The target is the N-terminal domain of a pyridoxamine 5'-phosphate oxidase family protein, and the binder is a nanobody; both are numbered straight along the chains shown.

Target: MITQEMKDLINNQLAMVATVDAKGQPNIGPKRSMRLWDDKTFIYNENTDGQTRINIEDNGKIEIAFVDRERLLGYRFVGTAEIQTEGAYYEAAKKWAQGRMGVPKAVGIIHVERIFNLQSGANAGKEINSESN

Starting binder: QVQLQESGGGLVQAGGSLRLSCAASGSISFIFLMGWYRQAPGKEREFVATIEFGDNKNYADSVKGRFTISRDNAKNTVYLQMNSLKPEDTAVYYCAVYAELPGSTIGGKDYWGQGTQVTVSS

Co-folded model of the target and the binder:
Amino acid sequence: MITQEMKDLINNQLAMVATVDAKGQPNIGPKRSMRLWDDKTFIYNENTDGQTRINIEDNGKIEIAFVDRERLLGYRFVGTAEIQTEGAYYEAAKKWAQGRMGVPKAVGIIHVERIFNLQSGANAGKEINSESN
Amino acid sequence: QVQLQESGGGLVQAGGSLRLSCAASGSISFIFLMGWYRQAPGKEREFVATIEFGDNKNYADSVKGRFTISRDNAKNTVYLQMNSLKPEDTAVYYCAVYAELPGSTIGGKDYWGQGTQVTVSS
Repeated sequence: MITQEMKDLINNQLAMVATVDAKGQPNIGPKRSMRLWDDKTFIYNENTDGQTRINIEDNGKIEIAFVDRERLLGYRFVGTAEIQTEGAYYEAAKKWAQGRMGVPKAVGIIHVERIFNLQSGANAGKEINSESN
Repeated sequence: QVQLQESGGGLVQAGGSLRLSCAASGSISFIFLMGWYRQAPGKEREFVATIEFGDNKNYADSVKGRFTISRDNAKNTVYLQMNSLKPEDTAVYYCAVYAELPGSTIGGKDYWGQGTQVTVSS
């Protein structure tokens, strides 16, 4: 379950996106358009044919981290991603891009499976259960 | 703050070529995306081309095959080579960058140039 604290980080911090190729080589890069579609789903605007897209199309494995360096808060979202070039997600990506740089070639859709705490303290590194908000 | 300096606009005959340049200066941590937009009188600003740091490119359908975007990361400069120009390409061309400034926690912003006029006569 995605809490308000998580939503605040999602809305105000740059998403760092990790993917992996078929040979196990990690890739990490930012996606400023990463945002919630619903409580279990992120979308992002894929403006290019870069490595993130290539890796998602190959195997769908993905993780997303949001970190606030000043408050030392963070969350990591683990899931499976897919790429679409039409449909409701893609229309939302085009709408999001209005007035902003970038034109989506595609939309990335991330189905969240697990959430982990990244902040220091007693809960550092622990998985966050979806039973409560 | 980021300053964008566009150059290379002007008047050209249909079928001709122009090369636009835009240098980004100021206190910049990283430029994620650079690009060109254009606006003809009485119309909305429209996308022309963008290029990522890793050289991945995207073009509007109306310019594919005629325009080429490139960037020089050492100079923080983006270029637009415009070939086979048509009267319909007449517009003010705006350089834009998506960049992060040092010490920022807000994930970067879009910055826009003042525009350079391109006029293609028949």

Nobody has made or tested any of these proteins: the structures are modelled, and every effect on binding is a prediction.

## Candidate 1: N58V/T105V

Two substitutions to begin. N58, in CDR2, hydrogen-bonds through its side chain to the backbone of the target's V103 and packs against the target's K105. T105, in CDR3, rests on the target's E70. Both become valine. The result is a predicted loss, and the starting design remains the incumbent. The model no longer places the binder with confidence, so there are no new contacts to read. A likely factor is that valine's side chain cannot hydrogen-bond, but the two changes arrive together.

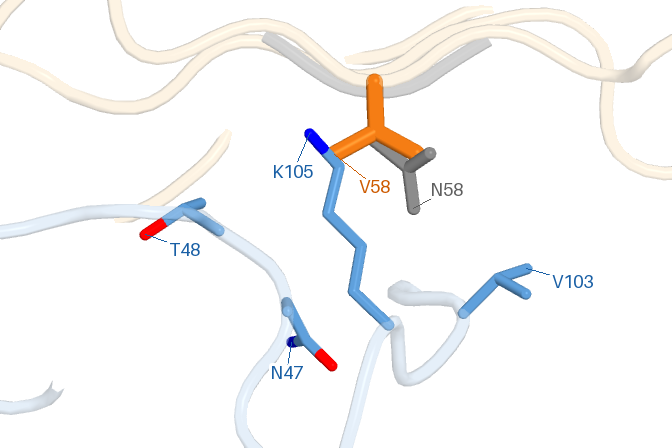
Close-up of N58V laid onto the earlier pose, with the old side chain gray, the new one orange and the target's N47, T48, V103 and K105 blue. The close-ups each come from a single predicted structure, whose polar contacts are dashed; a bond that most other predictions lack is treated as absent in the text.

## Candidate 2: G107K

Now a single substitution in CDR3. G107 has no side chain and only brushes the target's L14. Lysine puts a long, charged chain there. This is a predicted gain, and K107 enters the incumbent. The lysine side chain hydrogen-bonds to the backbone of the target's I10 and R32, its own backbone pairs with that of N12, and it packs on N12 and Q13. Probably the added length and polarity let it reach a stretch of target that glycine leaves alone.

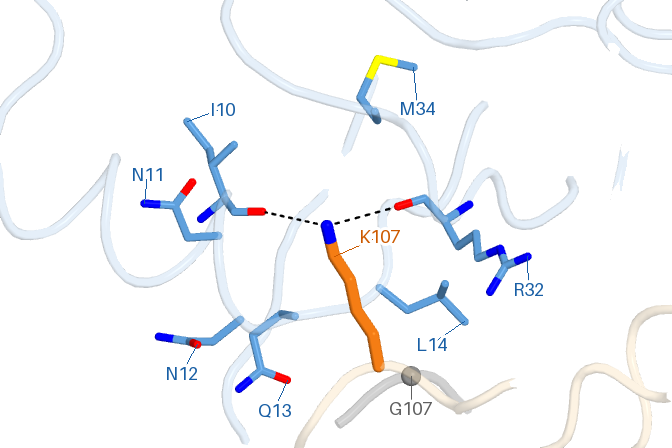
Close-up of G107K beside the target's I10, N11, N12, Q13, L14, R32 and M34.

## Candidate 3: T50S/N58S/K107G

Three substitutions at once. T50, in CDR2, lies near the target's M101 with little contact. N58 now hydrogen-bonds to the backbone of both N47 and V103 on the target, besides packing on K105. K107 holds the contacts just described, and here it returns to glycine. The predicted loss is large, and the incumbent stays. The binder's placement becomes uncertain. Taking away the lysine side chain removes its hydrogen bonds, which probably hurts, though serine at 58 is also shorter than asparagine and the shares cannot be separated.

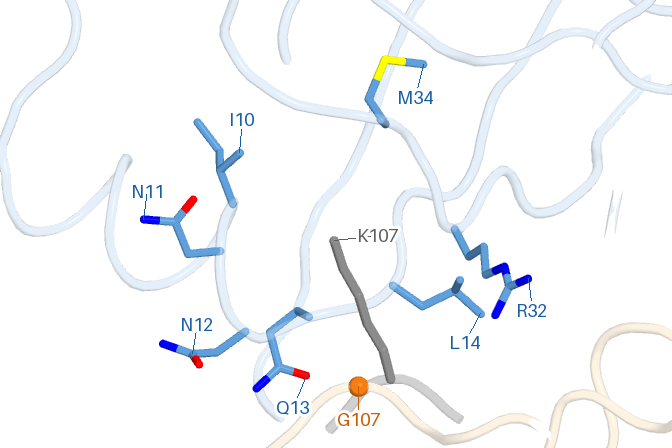
Close-up of K107G beside the target's I10, N11, N12, Q13, L14, R32 and M34.

## Candidate 4: N58M/D110T

N58 is again the polar link to the target's N47 and V103. D110, in CDR3, forms a salt bridge with the target's R32, and its side chain also hydrogen-bonds to the backbone of M101. Methionine and threonine replace them. Another large predicted loss follows; the incumbent is unchanged. No reliable interface remains to inspect. Threonine carries no charge, so it cannot answer the arginine, and that plausibly contributes alongside the change at 58.

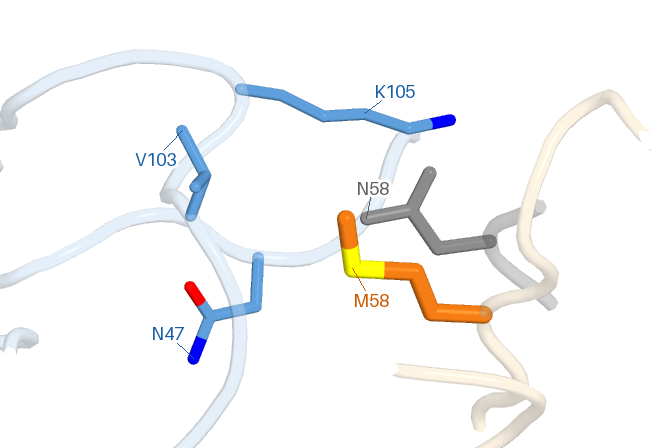
Close-up of N58M beside the target's N47, V103 and K105.

## Candidate 5: G35Y/Y98F

G35, in CDR1, sits close to the target's M101 without really engaging it. Y98, in CDR3, lays its side chain against the target's R32. The glycine becomes tyrosine, and the tyrosine becomes phenylalanine, losing only its hydroxyl. The prediction is much worse, so the incumbent holds. The model offers no dependable arrangement. A bulky ring where there was no side chain may crowd the interface, but Y98F travels with it and neither can be blamed alone.

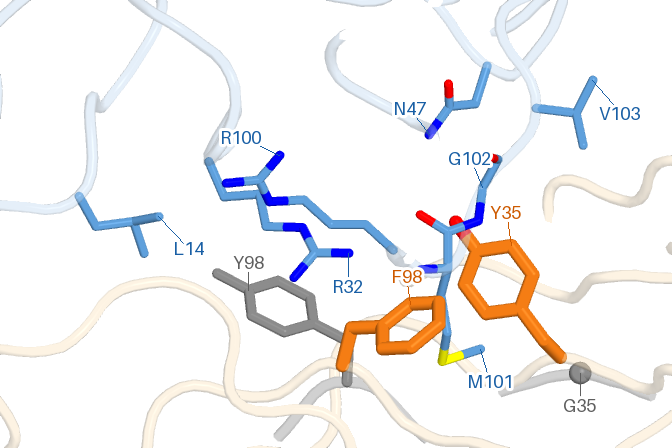
Close-up of Y98F and G35Y laid onto the earlier pose, beside the target's L14, R32, N47, R100, M101, G102 and V103.

## Candidate 6: E52N/Y98D/T105H

E52, in CDR2, packs on the target's T48 but lies near E46, a like charge. Y98 covers the target's R32. T105 packs on E70, and its backbone hydrogen-bonds to the target's Q13. They become asparagine, aspartate and histidine. Here we have a predicted loss, and nothing is carried forward. Contacts can't be assigned in the new model. On paper, D98 offers R32 an opposite charge and N52 removes a repulsion. Neither rescues the trio, perhaps because aspartate gives up the aromatic ring.

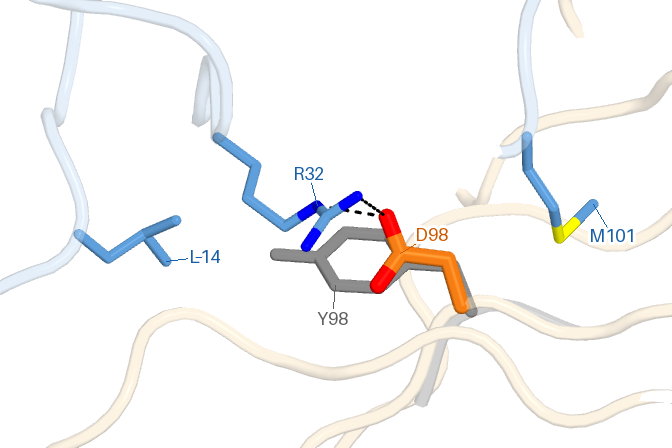
Close-up of Y98D beside the target's L14, R32 and M101.

## Candidate 7: L33M/K57T

L33, in CDR1, packs on the target's M101. K57, in CDR2, comes only loosely near the target's K105, a like charge. The substitutions are methionine and threonine. Together they bring a predicted gain, and both join the incumbent. M33 still packs on M101, while T57 lies lightly near T48 and K105. Elsewhere, T105 gives up its contacts with Q13 and E70. Easing the charge repulsion at 57 is one possible reason; the pair does not tell us which change matters.

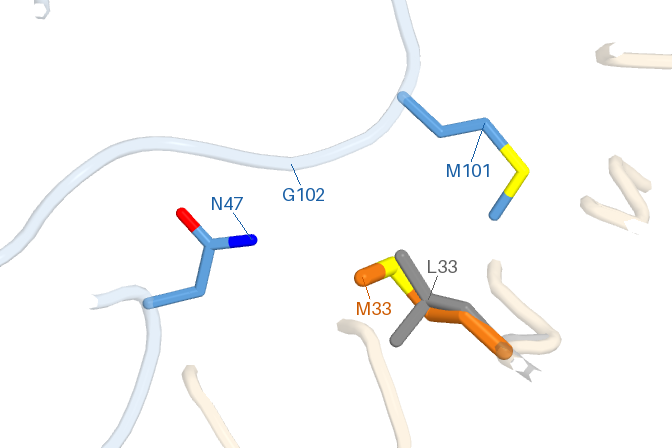
Close-up of L33M beside the target's N47, M101 and G102.

## Candidate 8: F32L/Y98F/K107V

F32, in CDR1, packs on the target's L14 and P30. Y98 sits on R32. K107's side chain now hydrogen-bonds to the backbone of I10, R32 and M34, and it packs on N11, N12 and Q13. Leucine, phenylalanine and valine go in. The predicted loss is large, leaving the incumbent in place. The binder is no longer confidently docked. Valine is shorter than lysine and cannot make those hydrogen bonds, a likely part of the damage but not a proven share.

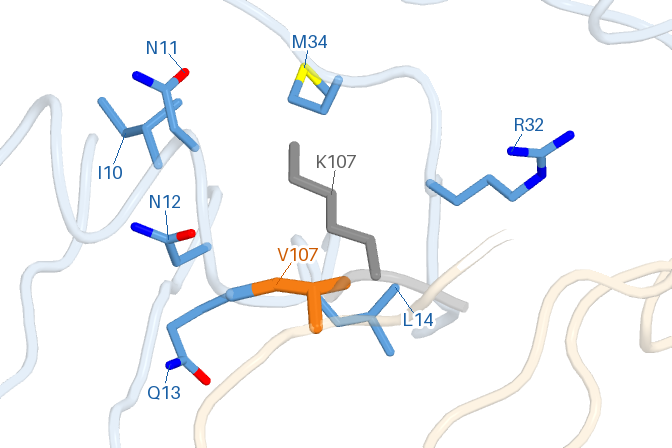
Close-up of K107V beside the target's I10, N11, N12, Q13, L14, R32 and M34.

## Candidate 9: D110R

One substitution, so the reading is cleaner. D110 bridges to the target's R32, packs on R100 and M101, and hydrogen-bonds to the backbone of M101. Arginine reverses its charge. A large predicted loss results, and D110 stays in the incumbent. The modelled interface dissolves into uncertainty. The probable cause is plain electrostatics: a positive side chain now faces the target's R32 and R100 where a negative one stood.

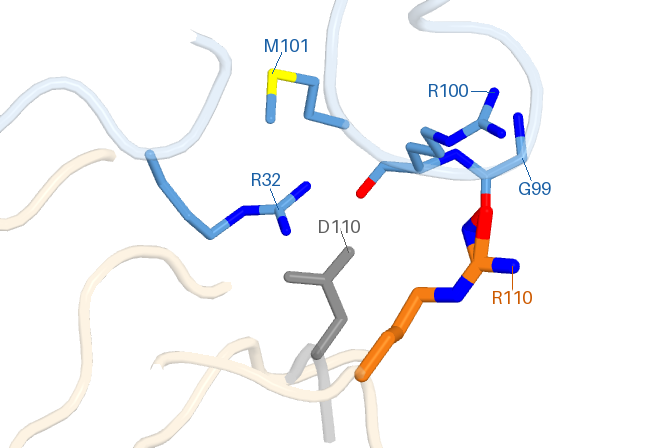
Close-up of D110R beside the target's R32, G99, R100 and M101.

## Candidate 10: T105G/I106S

These neighbors in CDR3 each skim the target's N12 and do little else. T105 becomes glycine, and I106 becomes serine. The model predicts a heavy loss; the incumbent survives. There is no trustworthy placement to compare. Such slight contacts don't account for so large an effect. Glycine may make the loop more flexible, but that is only a guess.

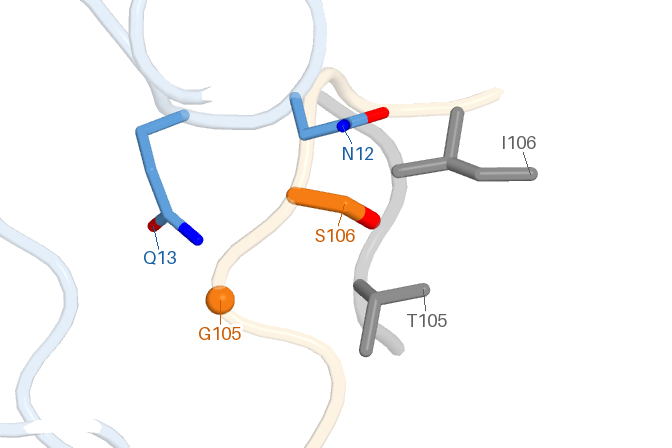
Close-up of T105G and I106S laid onto the earlier pose, beside the target's N12 and Q13.

## Candidate 11: M34W/N58E

M34, in CDR1, lies near the target's M101 with only marginal contact. N58 keeps its hydrogen bonds to the backbone of N47 and V103. Tryptophan and glutamate replace them. This gives a predicted loss, and the incumbent carries on. This time the interface can be read: E58 gains a salt bridge with the target's K105 and packs on T48, but it loses both hydrogen bonds and approaches D49, a like charge. That trade may be a poor one, although W34 changes too.

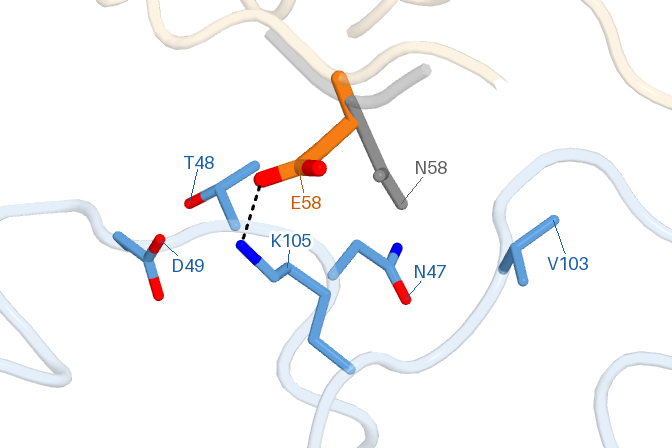
Close-up of N58E beside the target's N47, T48, D49, V103 and K105.

## Candidate 12: G35A/Y98T

G35 returns, this time with the smallest possible added side chain, alanine. Y98, still lying on the target's R32, becomes threonine. Once more the predicted loss is large, and the incumbent is kept. The model cannot settle the binder on its site. Threonine has a hydroxyl but no aromatic ring to cover the arginine, a plausible weakness; alanine's part remains unknown.

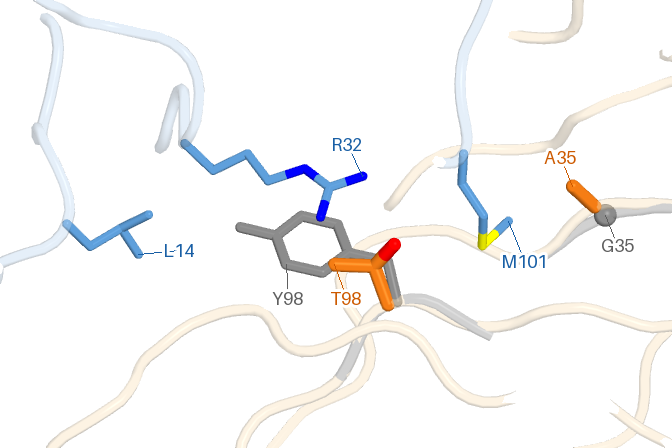
Close-up of Y98T and G35A laid onto the earlier pose, beside the target's L14, R32 and M101.

## Candidate 13: M33L/V97L

M33 packs on the target's M101, and V97, in CDR3, grazes the same residue. Both become leucine, which restores the original residue at 33. A large predicted loss follows, so M33 and V97 remain. Yet L33 still packs on M101, and L97 still grazes it; the one listed change is that K107 no longer packs on N11. The contacts hardly explain the size of this drop.

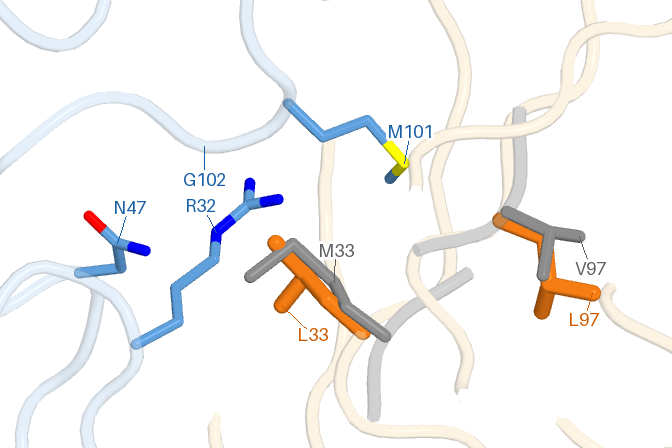
Close-up of M33L and V97L beside the target's R32, N47, M101 and G102.

## Candidate 14: F32I/Y98P/I106Q

F32 packs on the target's L14 and P30, Y98 on R32, and I106 lies close to N12. Isoleucine, proline and glutamine take their places. It is another steep predicted loss, with the incumbent untouched. No confident contacts emerge. Two aromatic rings disappear at once, which probably strips away packing surface, but three changes share the result.

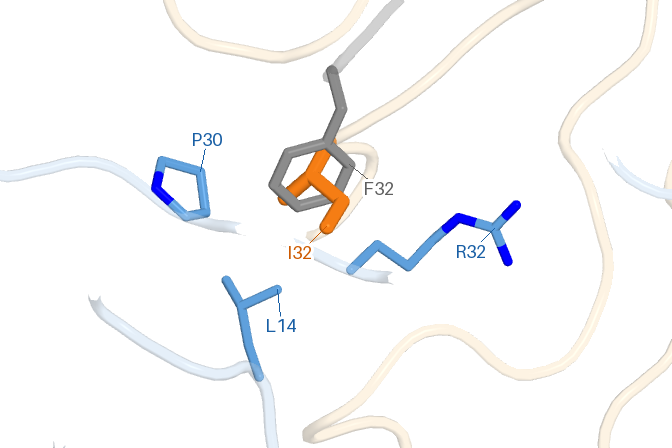
Close-up of F32I beside the target's L14, P30 and R32.

## Candidate 15: T105G

Here T105G stands alone, without the serine at 106. T105 has only its faint contact with the target's N12. Still, the predicted loss is large, and threonine stays. The model again lacks a firm placement. So glycine at 105 is costly by itself in this background, and the contacts don't say why.

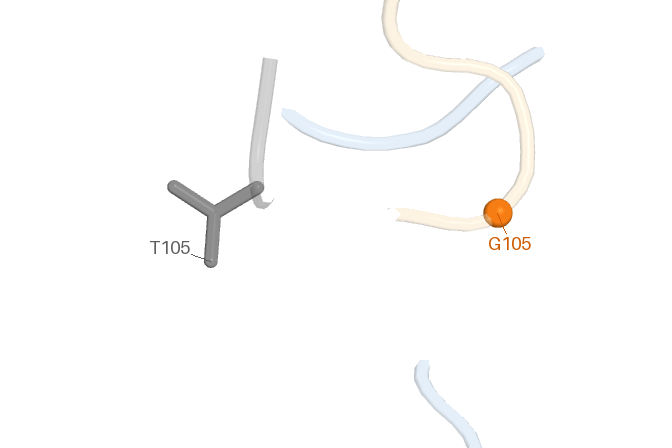
Close-up of T105G laid onto the earlier pose, with no target residue near enough to be drawn.

## Candidate 16: Y98F/T105N

Y98 packs on the target's R32, and T105 hovers by N12. Phenylalanine and asparagine come in. The prediction falls sharply, and the incumbent keeps both original residues. Its new interface is unresolved. Phenylalanine retains the ring, so a missing ring can't be the reason here; the lost hydroxyl might matter, but N105 clouds the question.

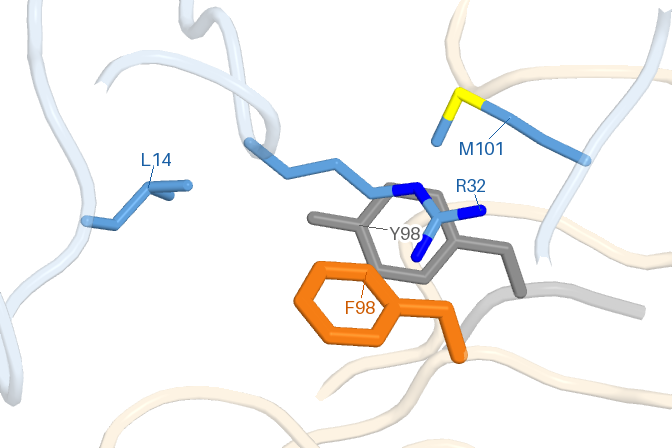
Close-up of Y98F beside the target's L14, R32 and M101.

## Candidate 17: E100I/T105G/I106S

The glycine–serine pair returns with a third CDR3 substitution. E100 has no steady contact with the target; T105 and I106 barely meet N12. Now there is a predicted gain, and all three changes enter the incumbent. S106 hydrogen-bonds to the target's Q13 and packs on it, while K107 adds a hydrogen bond to the backbone of N11 and loses one to M34. Since the pair without E100I does badly, I100 makes the difference in this setting. It touches nothing on the target, so its role is unexplained.

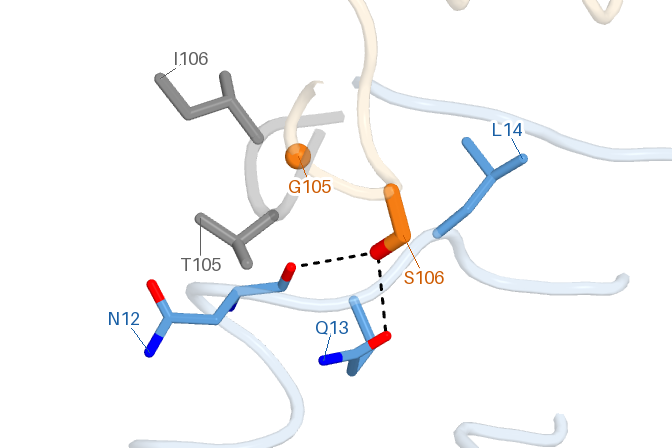
Close-up of I106S and T105G, with the old binder laid onto the new pose, beside the target's N12, Q13 and L14.

## Candidate 18: N58Y/S106D

N58 still hydrogen-bonds to the backbone of N47 and V103 and packs on K105. S106 has its new contacts with Q13. Tyrosine and aspartate replace them. The predicted loss is large, and the incumbent stands. No settled interface remains. Tyrosine is much bulkier than asparagine and may not fit the same spot, while aspartate adds a charge at 106; the two effects can't be divided.

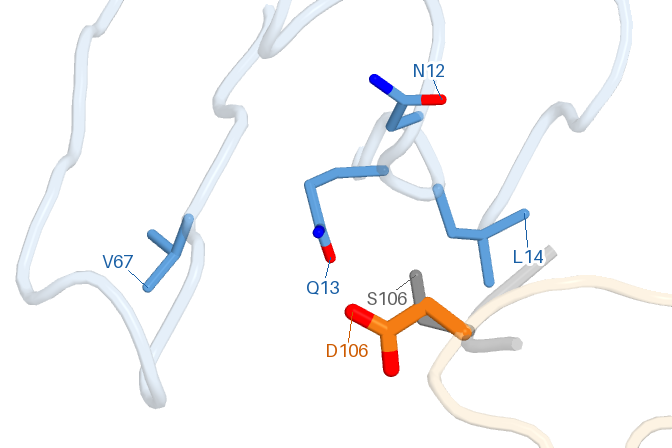
Close-up of S106D laid onto the earlier pose, beside the target's N12, Q13, L14 and V67.

## The overall best

The best design is candidate 17, carrying L33M, K57T, E100I, T105G, I106S and G107K. It shows a large predicted gain over the starting binder, with moderate confidence in its modelled interface.

Final binder: QVQLQESGGGLVQAGGSLRLSCAASGSISFIFMMGWYRQAPGKEREFVATIEFGDNTNYADSVKGRFTISRDNAKNTVYLQMNSLKPEDTAVYYCAVYAILPGSGSKGKDYWGQGTQVTVSS

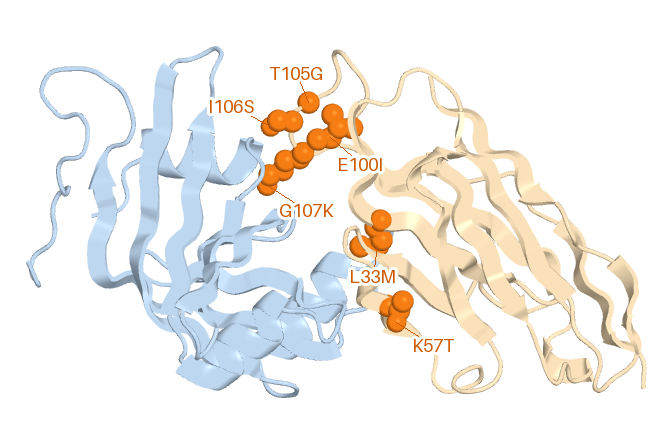
The whole final complex, target pale blue and binder pale orange, with the side chains that differ from the start as orange spheres.

## What this target wants from a binder

The predictions favor a negative side chain at binder position 110, facing the target's R32. Reversing that charge fails on its own, and neutral threonine fails in company. At 107 they favor a long, polar lysine that reaches the backbone around I10 to N12; glycine and valine do worse.

At 58, keep asparagine. Valine, serine, methionine, glutamate and tyrosine all lose, though always beside other changes. At 98, keep tyrosine over R32: phenylalanine, aspartate, threonine and proline all lose, again never alone. F32 suits the greasy patch of L14 and P30, with the same caution about its leucine and isoleucine replacements. Methionine at 33 looks a good partner for M101, but it too was only tested in combination.

Treat 105 and 106 as part of a loop, not as separate contacts. Glycine at 105 is harmful alone and with S106, yet acceptable once I100 is present. Avoid positive charge at 110, be wary of filling G35, and don't judge a substitution only by what it touches.